# Nanobody substitutions at a helical surface of AGAP010889-PA

The nanobody covered a largely helical surface of AGAP010889-PA, a protein from the gambiae species complex, where two stretches of the target chain presented a mixture of charged, polar and hydrophobic side chains. All structures and binding outcomes were computed with a model, and none was measured.

Target sequence: MNMGVTQYKPYEVVKKPVENKIIYCVNKTPYRNTEYLMTIFDLKDVFFPYISLEVCRRVLNALDINLFIGNSLQYQALQEAGRTNVDKMPMIQVTDVMTYMPQLQYMIRSSNLNQESQANKRARIS

Starting nanobody: QVQLQESGGGLVQAGGSLRLSCAASGNIVRLHSMGWYRQAPGKEREFVAAILRDGDTLYADSVKGRFTISRDNAKNTVYLQMNSLKPEDTAVYYCASGRLTYWGQGTQVTVSS

Co-folded model of the target and the binder:
């Protein structure tokens, strides 16, 4: 009889709805499912695709949002879930994304950081 | 708790200069990113400038080259030097902590043509 052998891993990746998008998240604390992290690359790629990662990092720093460097097991779990650009990529708590998304959107919109390459040039003068 | 108080606003002719100050209670200027924001009548509040914890700075495109943010950790104060002022810079200017949790009451800047 198979009693449902359960693989207990210190880190697991789950898909979570974050601001109406599905984001791959990894648990922050080993064996615990109470707090989740996502990479700042995924934050930028999904929500701010027209700014650079460096601009995204600077805006996050300007808002004093804590960034974490994960351990190798967290990055391995993300890679096994098919995520790219994950090695040593700074991560952010999902709850901070939900809390501060309005401020992120506001700063990026009003500061014109790298957004100028497409939309802002068309609106600037005319 | 943190309190922020702006000063240095006033009436100035276009092309002129003003220096705004933001005095903070507590030790937050040393430990946090700080920023300046502004709101003109009938408009949403917009970002102007930030100084990060490592001393790096960030400016809205509309003020780059004209405005300079700085801080004095010993005085727990953040400054905004505003040069080459234009009528479109007319607004109430607010100082805020990095997470935008704490805001000052604002100081009026009016630039006449």
């Amino acid at each position: 009889m198979n009693m449902g052998v359960t693989q207990y891993k210190p880190y697991e990746v789950v898909k979570k709805p974050v601001e109406n998008k599905i984001i791959y998240c990894v648990n922050k604390t080993p064996y615990r499912n109470t707090e989740y992290l996502m990479t700042i690359f995924d934050l930028k790629d999904v929500f701010f695709p027209y700014i650079s990662l460096e601009v995204c990092r600077r805006v996050l720093n300007a808002l004093d949002i804590n960034l974490f460097i994960g351990n190798s097991l967290q990055y391995q779990a993300l890679q096994e879930a098919g995520r790219t650009n994950v090695d040593k990529m700074p991560m952010i708590q999902v709850t901070d994304v939900m809390t501060y998304m309005p401020q992120l959107q506001y700063m990026i919109r009003s500061s014109n950081l790298n957004q100028e390459s497409q939309a802002n040039k068309r609106a600037r003068i005319s | 708790q943190v309190q922020l108080q702006e000063s240095g606003g006033g009436l100035v002719q276009a092309g002129g200069s003003l220096r705004l100050s933001c005095a903070a209670s507590g030790n937050i200027v040393r430990l946090h990113s700080m920023g300046w924001y502004r709101q003109a009548p009938g408009k949403e509040r917009e970002f102007v400038a930030a100084i990060l914890r490592d001393g790096d700075t960030l400016y809205a495109d509309s003020v780059k080259g004209r405005f300079t943010i700085s801080r004095d950790n010993a005085k727990n104060t953040v400054y905004l030097q505003m040069n080459s002022l234009k009528p479109e810079d007319t607004a109430v200017y607010y100082c805020a902590s990095g997470r935008l949790t704490y805001w000052g009451q604002g100081t009026q800047v009016t630039v006449s043509s």

Residues were numbered sequentially along each chain, without an antibody numbering scheme. Initially, the binder's CDR1 and CDR2 met target residues R58 to D64, CDR3 reached target L63, D64, Y100 and Q103, and the framework lay against target Y106 to S111. Each trial modified the running best, beginning with the starting nanobody.

## Trial 1. S33L + L52V + Y59Q

Carrying S33L + L52V + Y59Q, the binder was predicted to attach far less firmly. In CDR1, S33 had hydrogen-bonded to target D64 and the backbone of target N61. In CDR2, L52 had rested against target N61 and A62, while Y59 only grazed target L113. Leucine lacks serine's hydroxyl and valine has a shorter reach than leucine, but the variant could not be placed reliably and no single substitution could be blamed.

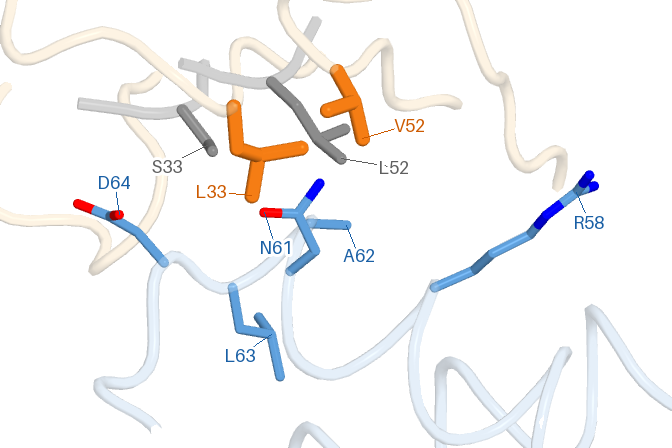
S33L and L52V near target R58 and N61 to D64, with old side chains gray, new ones orange and target residues blue. The close-ups each come from a single predicted structure, whose polar contacts are dashed; the text follows the consensus of the predictions, so the two can differ.

## Trial 2. S33H

Following S33H, the binder was modelled as binding much more weakly, with no dependable pose. Histidine can form hydrogen bonds, but its ring probably could not reproduce those of the small serine beside target N61, A62 and D64. This position alone was enough to disrupt the modelled complex.

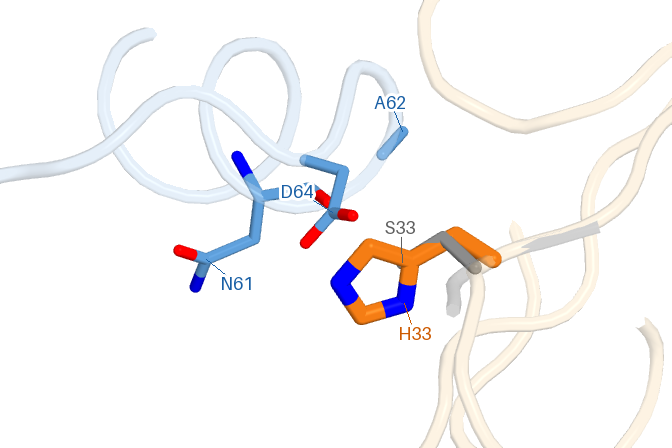
S33H beside target N61, A62 and D64.

## Trial 3. S33Y + T57S + L100V

With S33Y + T57S + L100V installed, the binder was expected to prove far inferior. Its placement was uncertain. Binder T57 had bonded to target R58 through its backbone, which serine could also do, and binder L100 in CDR3 had contacted target L63 and Q103. Given trial 2, the ring at position 33 was a plausible cause, though it was not isolated.

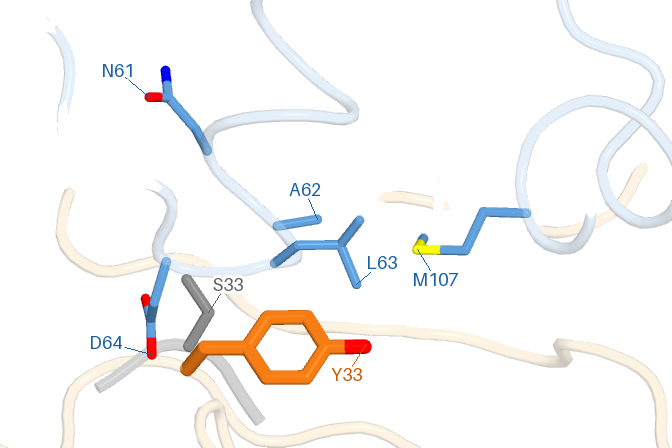
S33Y near target N61 to D64 and M107, with the variant laid onto the earlier pose.

## Trial 4. S33G + D56N + R99K

The S33G + D56N + R99K variant's predicted engagement with the target faded sharply, and no convincing pose emerged. Glycine removed the hydroxyl at binder position 33. Asparagine removed the charge that had paired binder D56, in CDR2, with target R58. Lysine replaced a CDR3 arginine that had bonded to the backbone of target D64 and leaned on target Y100. Any of these could have contributed.

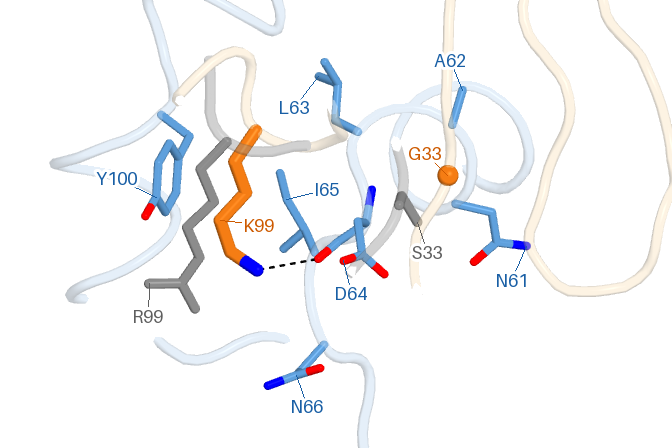
R99K and S33G near target N61 to N66 and Y100.

## Trial 5. G98Y

For the G98Y variant, binding was expected to be far weaker than the running best's. Binder G98, in CDR3, had only brushed target A62, L63 and D64, and the tyrosine variant found no trustworthy placement. A light contact evidently did not imply spare room: the ring may have crowded the target, or the loop may have needed glycine's flexibility.

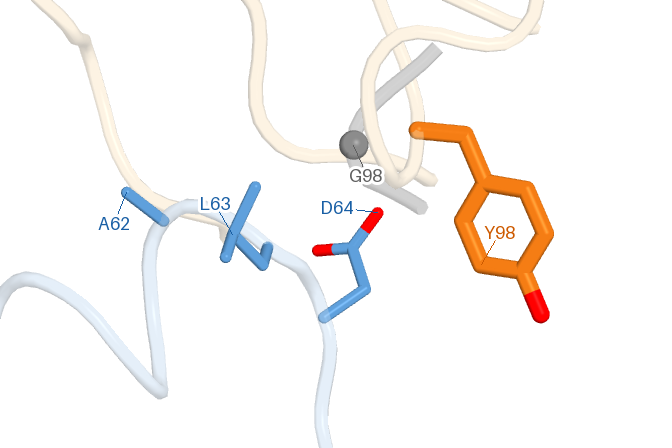
G98Y beside target A62, L63 and D64.

## Trial 6. L52M + R99Y + L100P

Once L52M + R99Y + L100P was introduced, the computed interaction strengthened, and this variant became the running best. Binder M52 kept leucine's contacts with target N61 and A62 and also reached target R58. Binder Y99 hydrogen-bonded to target D96, lay against target D64 and Y100, and made a backbone-to-backbone bond with target L63.

Binder P100 gave up leucine's packing, though proline may have stiffened CDR3. Elsewhere, binder D61 and T101 gained backbone bonds to target S110 and Y100, respectively, while binder H32 and R45 lost bonds to target D64 and Y106. The gain could be credited only to the combination.

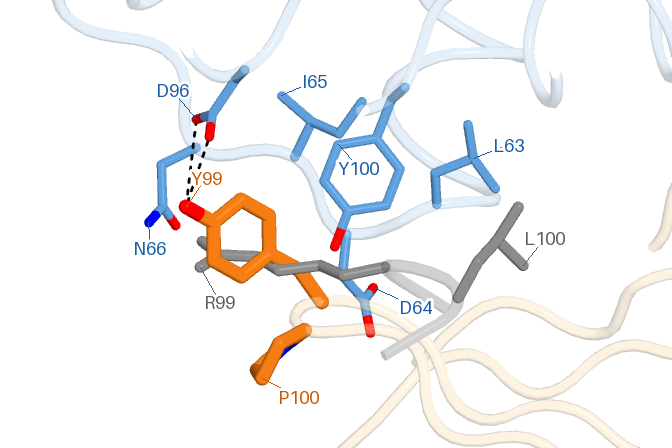
R99Y and L100P near target L63, D64, D96 and Y100, with the old binder laid onto the new pose.

## Trial 7. M52N

Carrying M52N, the binder was predicted to attach more firmly, and the substitution was kept. Methionine had offered only packing, whereas asparagine hydrogen-bonded to both the backbone and side chain of target N61 and contacted target A62 and D64. A compact amide appeared to suit this polar end of a helix.

The pose shifted. Binder S33 now bonded to the backbone of target A62 and lost its side-chain bond to target D64, which gained a backbone bond from binder R53. Binder D56 and T57 lost their links to target R58, which therefore seemed dispensable.

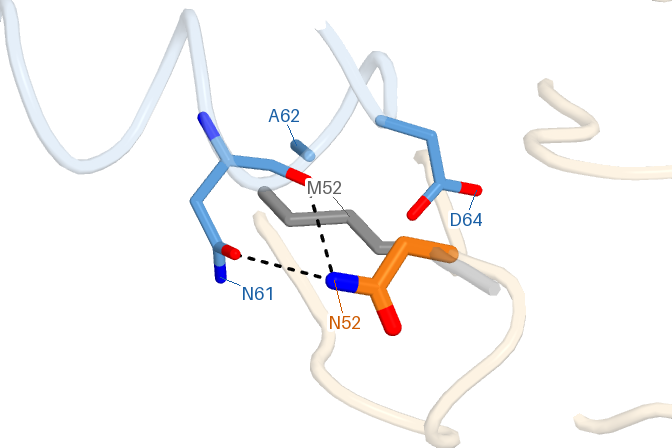
M52N beside target N61, A62 and D64, with the old binder laid onto the new pose.

## Trial 8. S33R + L58M + G98E

Following S33R + L58M + G98E, predicted binding was much weaker. The binder moved to another site, where its R33 bonded to the backbone of target P17, its M58 contacted target P17 and N20, and its E98 paired with target K16. Gone were the bonds of binder S33 and the packing of binder L58, in CDR2, against target V59 and A62. Enlarging positions 33 and 98 probably made the original site hard to occupy.

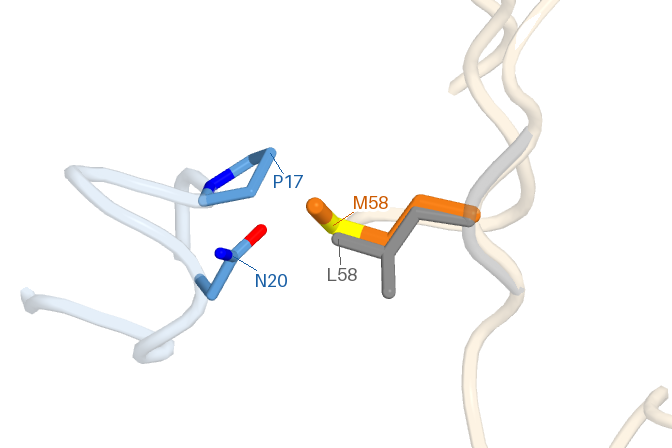
L58M near target P17 and N20, with the old binder laid onto the new pose.

## Trial 9. H32D + L58W + Y99F

With H32D + L58W + Y99F installed, the model predicted a far inferior binder and settled on no clear pose. Binder H32, in CDR1, had rested on target D64, so aspartate risked charge repulsion. Tryptophan added bulk where leucine had fitted against target V59 and A62. Phenylalanine removed the hydroxyl of binder Y99, which by then only packed against target T99 and Y100. These effects could not be separated.

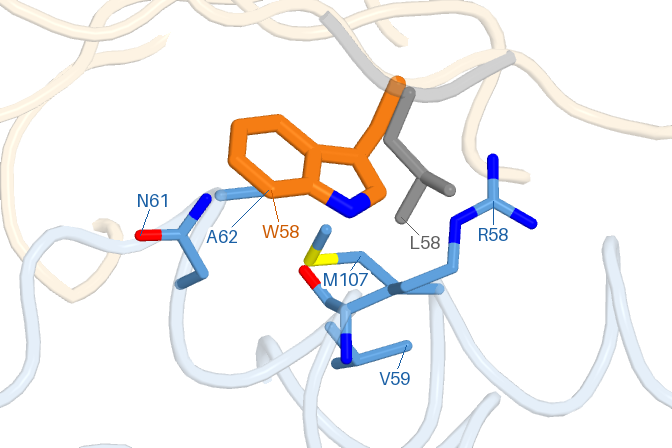
L58W near target R58, V59, A62 and M107, with the variant laid onto the earlier pose.

## Trial 10. H32N + Y99R + T101P

The H32N + Y99R + T101P variant's predicted engagement intensified, making it the running best. Binder N32 stayed against target D64. The restored arginine at binder position 99 retained contact with target Y100 and formed a salt bridge with target D96. In CDR3, P101 nestled against target Y100 and Q103, where threonine had only skimmed Q103. Charge pairing and closer packing plausibly outweighed a lost backbone bond from binder S97 to target Q103, although no substitution was isolated.

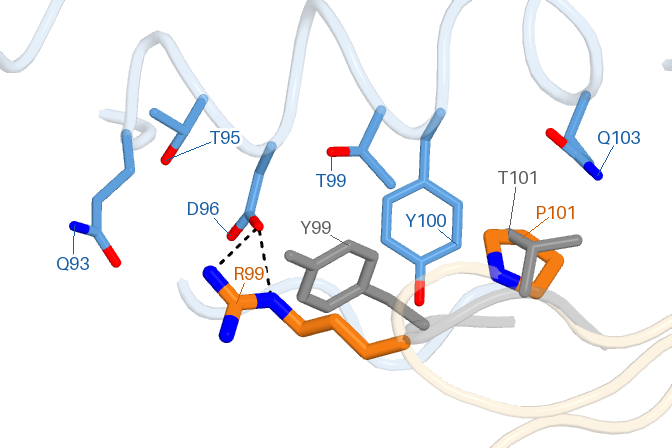
Y99R and T101P near target D96, T99, Y100 and Q103, with the old binder laid onto the new pose.

## Trial 11. N52F

For the N52F variant, we expected binding far weaker than the running best's. Phenylalanine packed against target R58, N61 and A62, as methionine had, but lost both hydrogen bonds to N61. Binder R53 also lost its backbone bond to target D64, and a regained bond from binder S33 to D64 did not compensate. Together with trial 7, this suggested that position 52 favored a small hydrogen-bonding group over hydrophobic bulk.

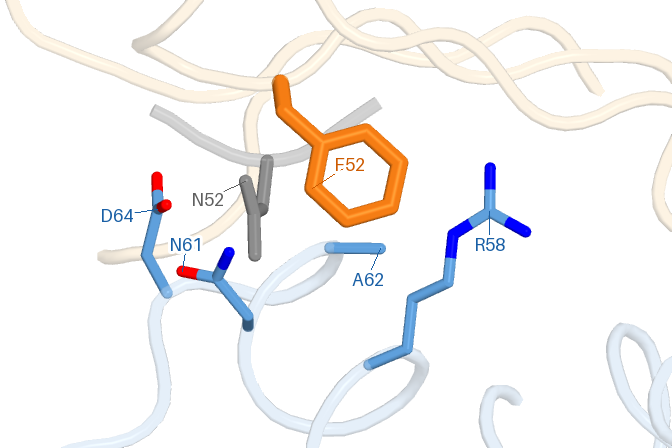
N52F beside target R58, N61, A62 and D64.

## Trial 12. D56S

Once D56S was introduced, the computed interaction persisted essentially unaltered, and the substitution was not retained. Serine made only glancing contact with target N61, to which aspartate had hydrogen-bonded, and binder N52 also lost its bond to that side chain. The bond from N52 to the target backbone may thus have been the more important one.

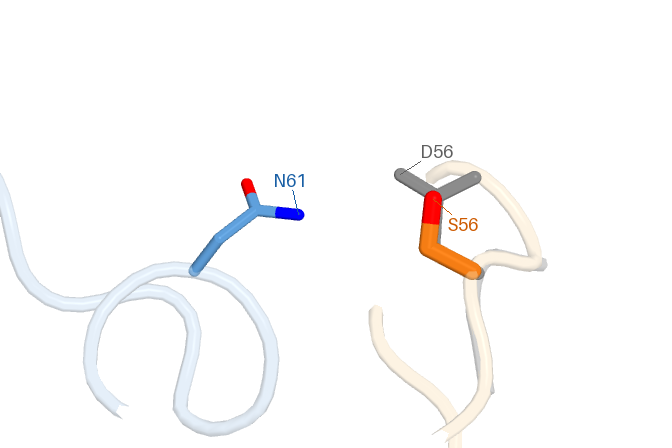
D56S beside target N61, with the old binder laid onto the new pose.

## Trial 13. I51D + T57N + L58Y

Carrying I51D + T57N + L58Y, all in CDR2, the binder was predicted to attach far less firmly. Binder Y58 hydrogen-bonded to target N61 and Q115 but left target V59, and binder N57 only grazed target N114 to E116. Binder N52 and D56 lost bonds to target N61, a loss tolerated in trial 12. The contacts did not fully explain the decline. Binder I51 had scarcely met the target, and a charge at this usually inward-facing position may have unsettled the loop.

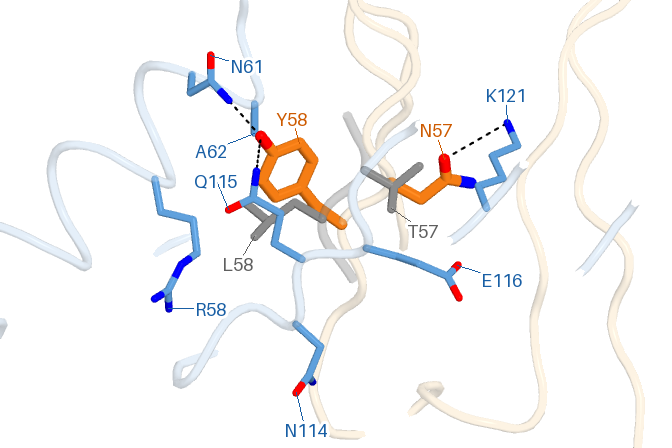
L58Y and T57N near target R58, N61, A62 and N114 to E116.

## Trial 14. D56S + T57I + P100W

Following D56S + T57I + P100W, the binder was modelled as binding much more weakly. D56S alone had been neutral, binder position 57 had no stable contact before or after, and binder W100 only brushed target Y100. However, the salt bridge from binder R99 to target D96 disappeared. Replacing the neighboring proline may have reshaped CDR3, though this was not tested separately.

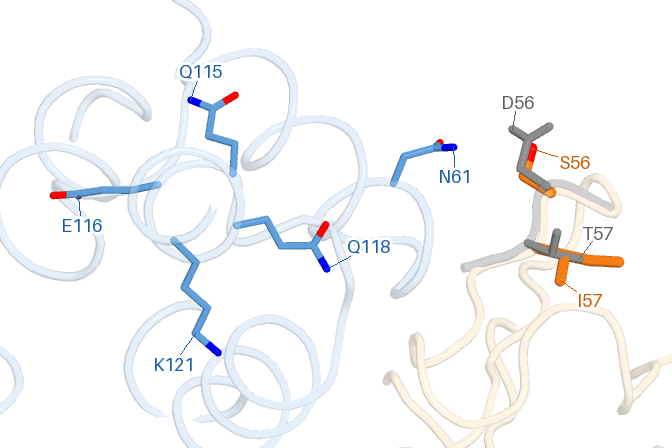
D56S and T57I near target N61, Q115, E116 and K121.

## Trial 15. D54T + L58Q + R99K

With D54T + L58Q + R99K installed, the binder was predicted to prove roughly equivalent, and the running best stood. Binder position 54, in CDR2, had no lasting target contact. In a shifted pose, binder Q58 traded target V59 and A62 for R58 and M107, and binder N32 and D61 gained bonds to target Y100 and S110, respectively. Binder K99 preserved the salt bridge to target D96 and the contact with target Y100, suggesting that either long cation could serve.

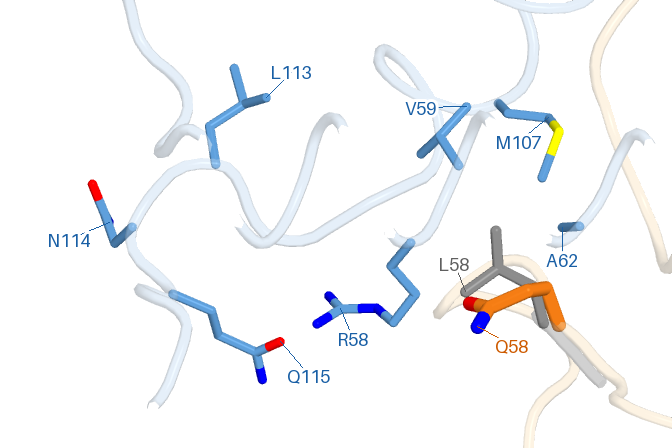
L58Q near target R58, V59, A62 and M107.

## Trial 16. S33F + D56H + L58I

The S33F + D56H + L58I variant's predicted engagement faded. In a shifted pose, binder F33 kept its backbone bond to target D64 but lost serine's bond to the backbone of target A62. Binder H56 no longer bonded to target N61, while binder I58 retained target V59 and A62 and added M107. Because the bond from position 56 had proved expendable, the missing serine hydroxyl was the likelier cause.

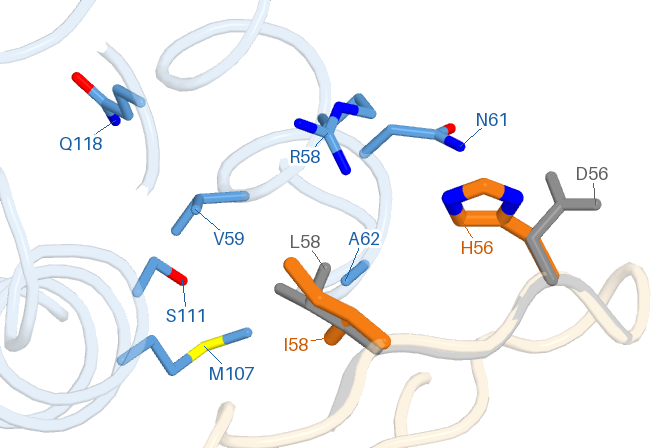
L58I and D56H near target R58, V59, N61, A62 and M107.

## Trial 17. R99T

For the R99T variant, binding was expected to be weaker than the running best's. The pose shifted, and threonine contacted and hydrogen-bonded to target Y100, but the salt bridge to target D96 was lost. A short, neutral side chain apparently could not replace that charge pair.

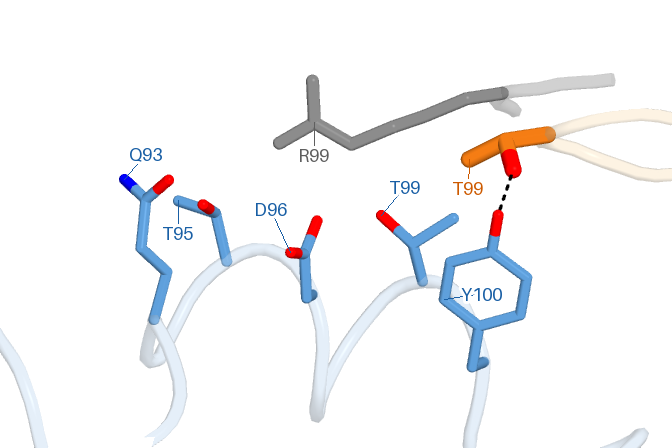
R99T near target D96, T99 and Y100.

## The best design and the target's preferences

The overall best came from trial 10 and differed from the start by H32N + L52N + L100P + T101P. It had a confidently modelled interface and far stronger predicted binding than the starting nanobody.

Final nanobody: QVQLQESGGGLVQAGGSLRLSCAASGNIVRLNSMGWYRQAPGKEREFVAAINRDGDTLYADSVKGRFTISRDNAKNTVYLQMNSLKPEDTAVYYCASGRPPYWGQGTQVTVSS

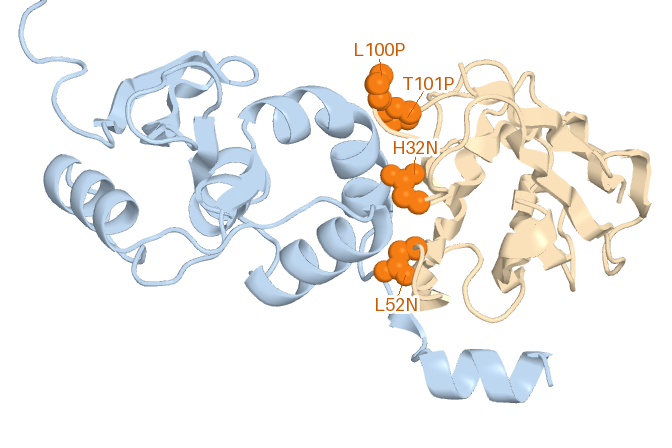
The whole final complex, with the target pale blue, the binder pale orange and side chains that differ from the start as orange spheres.

Against target N61 to D64, the predictions favored small polar side chains that could bond to the exposed backbone: serine at binder position 33 and asparagine at 52. Against target D96 and Y100, they favored a long cation at binder position 99, with glycine retained at 98. Prolines at 100 and 101 and asparagine at 32 accompanied gains but were never tested alone. Binder L58 covered target V59 and A62, framework Y37, R45 and F47 packed around target Y106, and framework E44 paired with target R109, although these framework residues were never varied.

Binder positions 54 and 56 appeared more forgiving. The predictions argued against replacing binder S33, placing aromatic rings at 52 or 98, or putting a short, neutral residue at 99. Less certainly, they disfavored large rings at 58 or 100 and acidic residues at 32 or 51.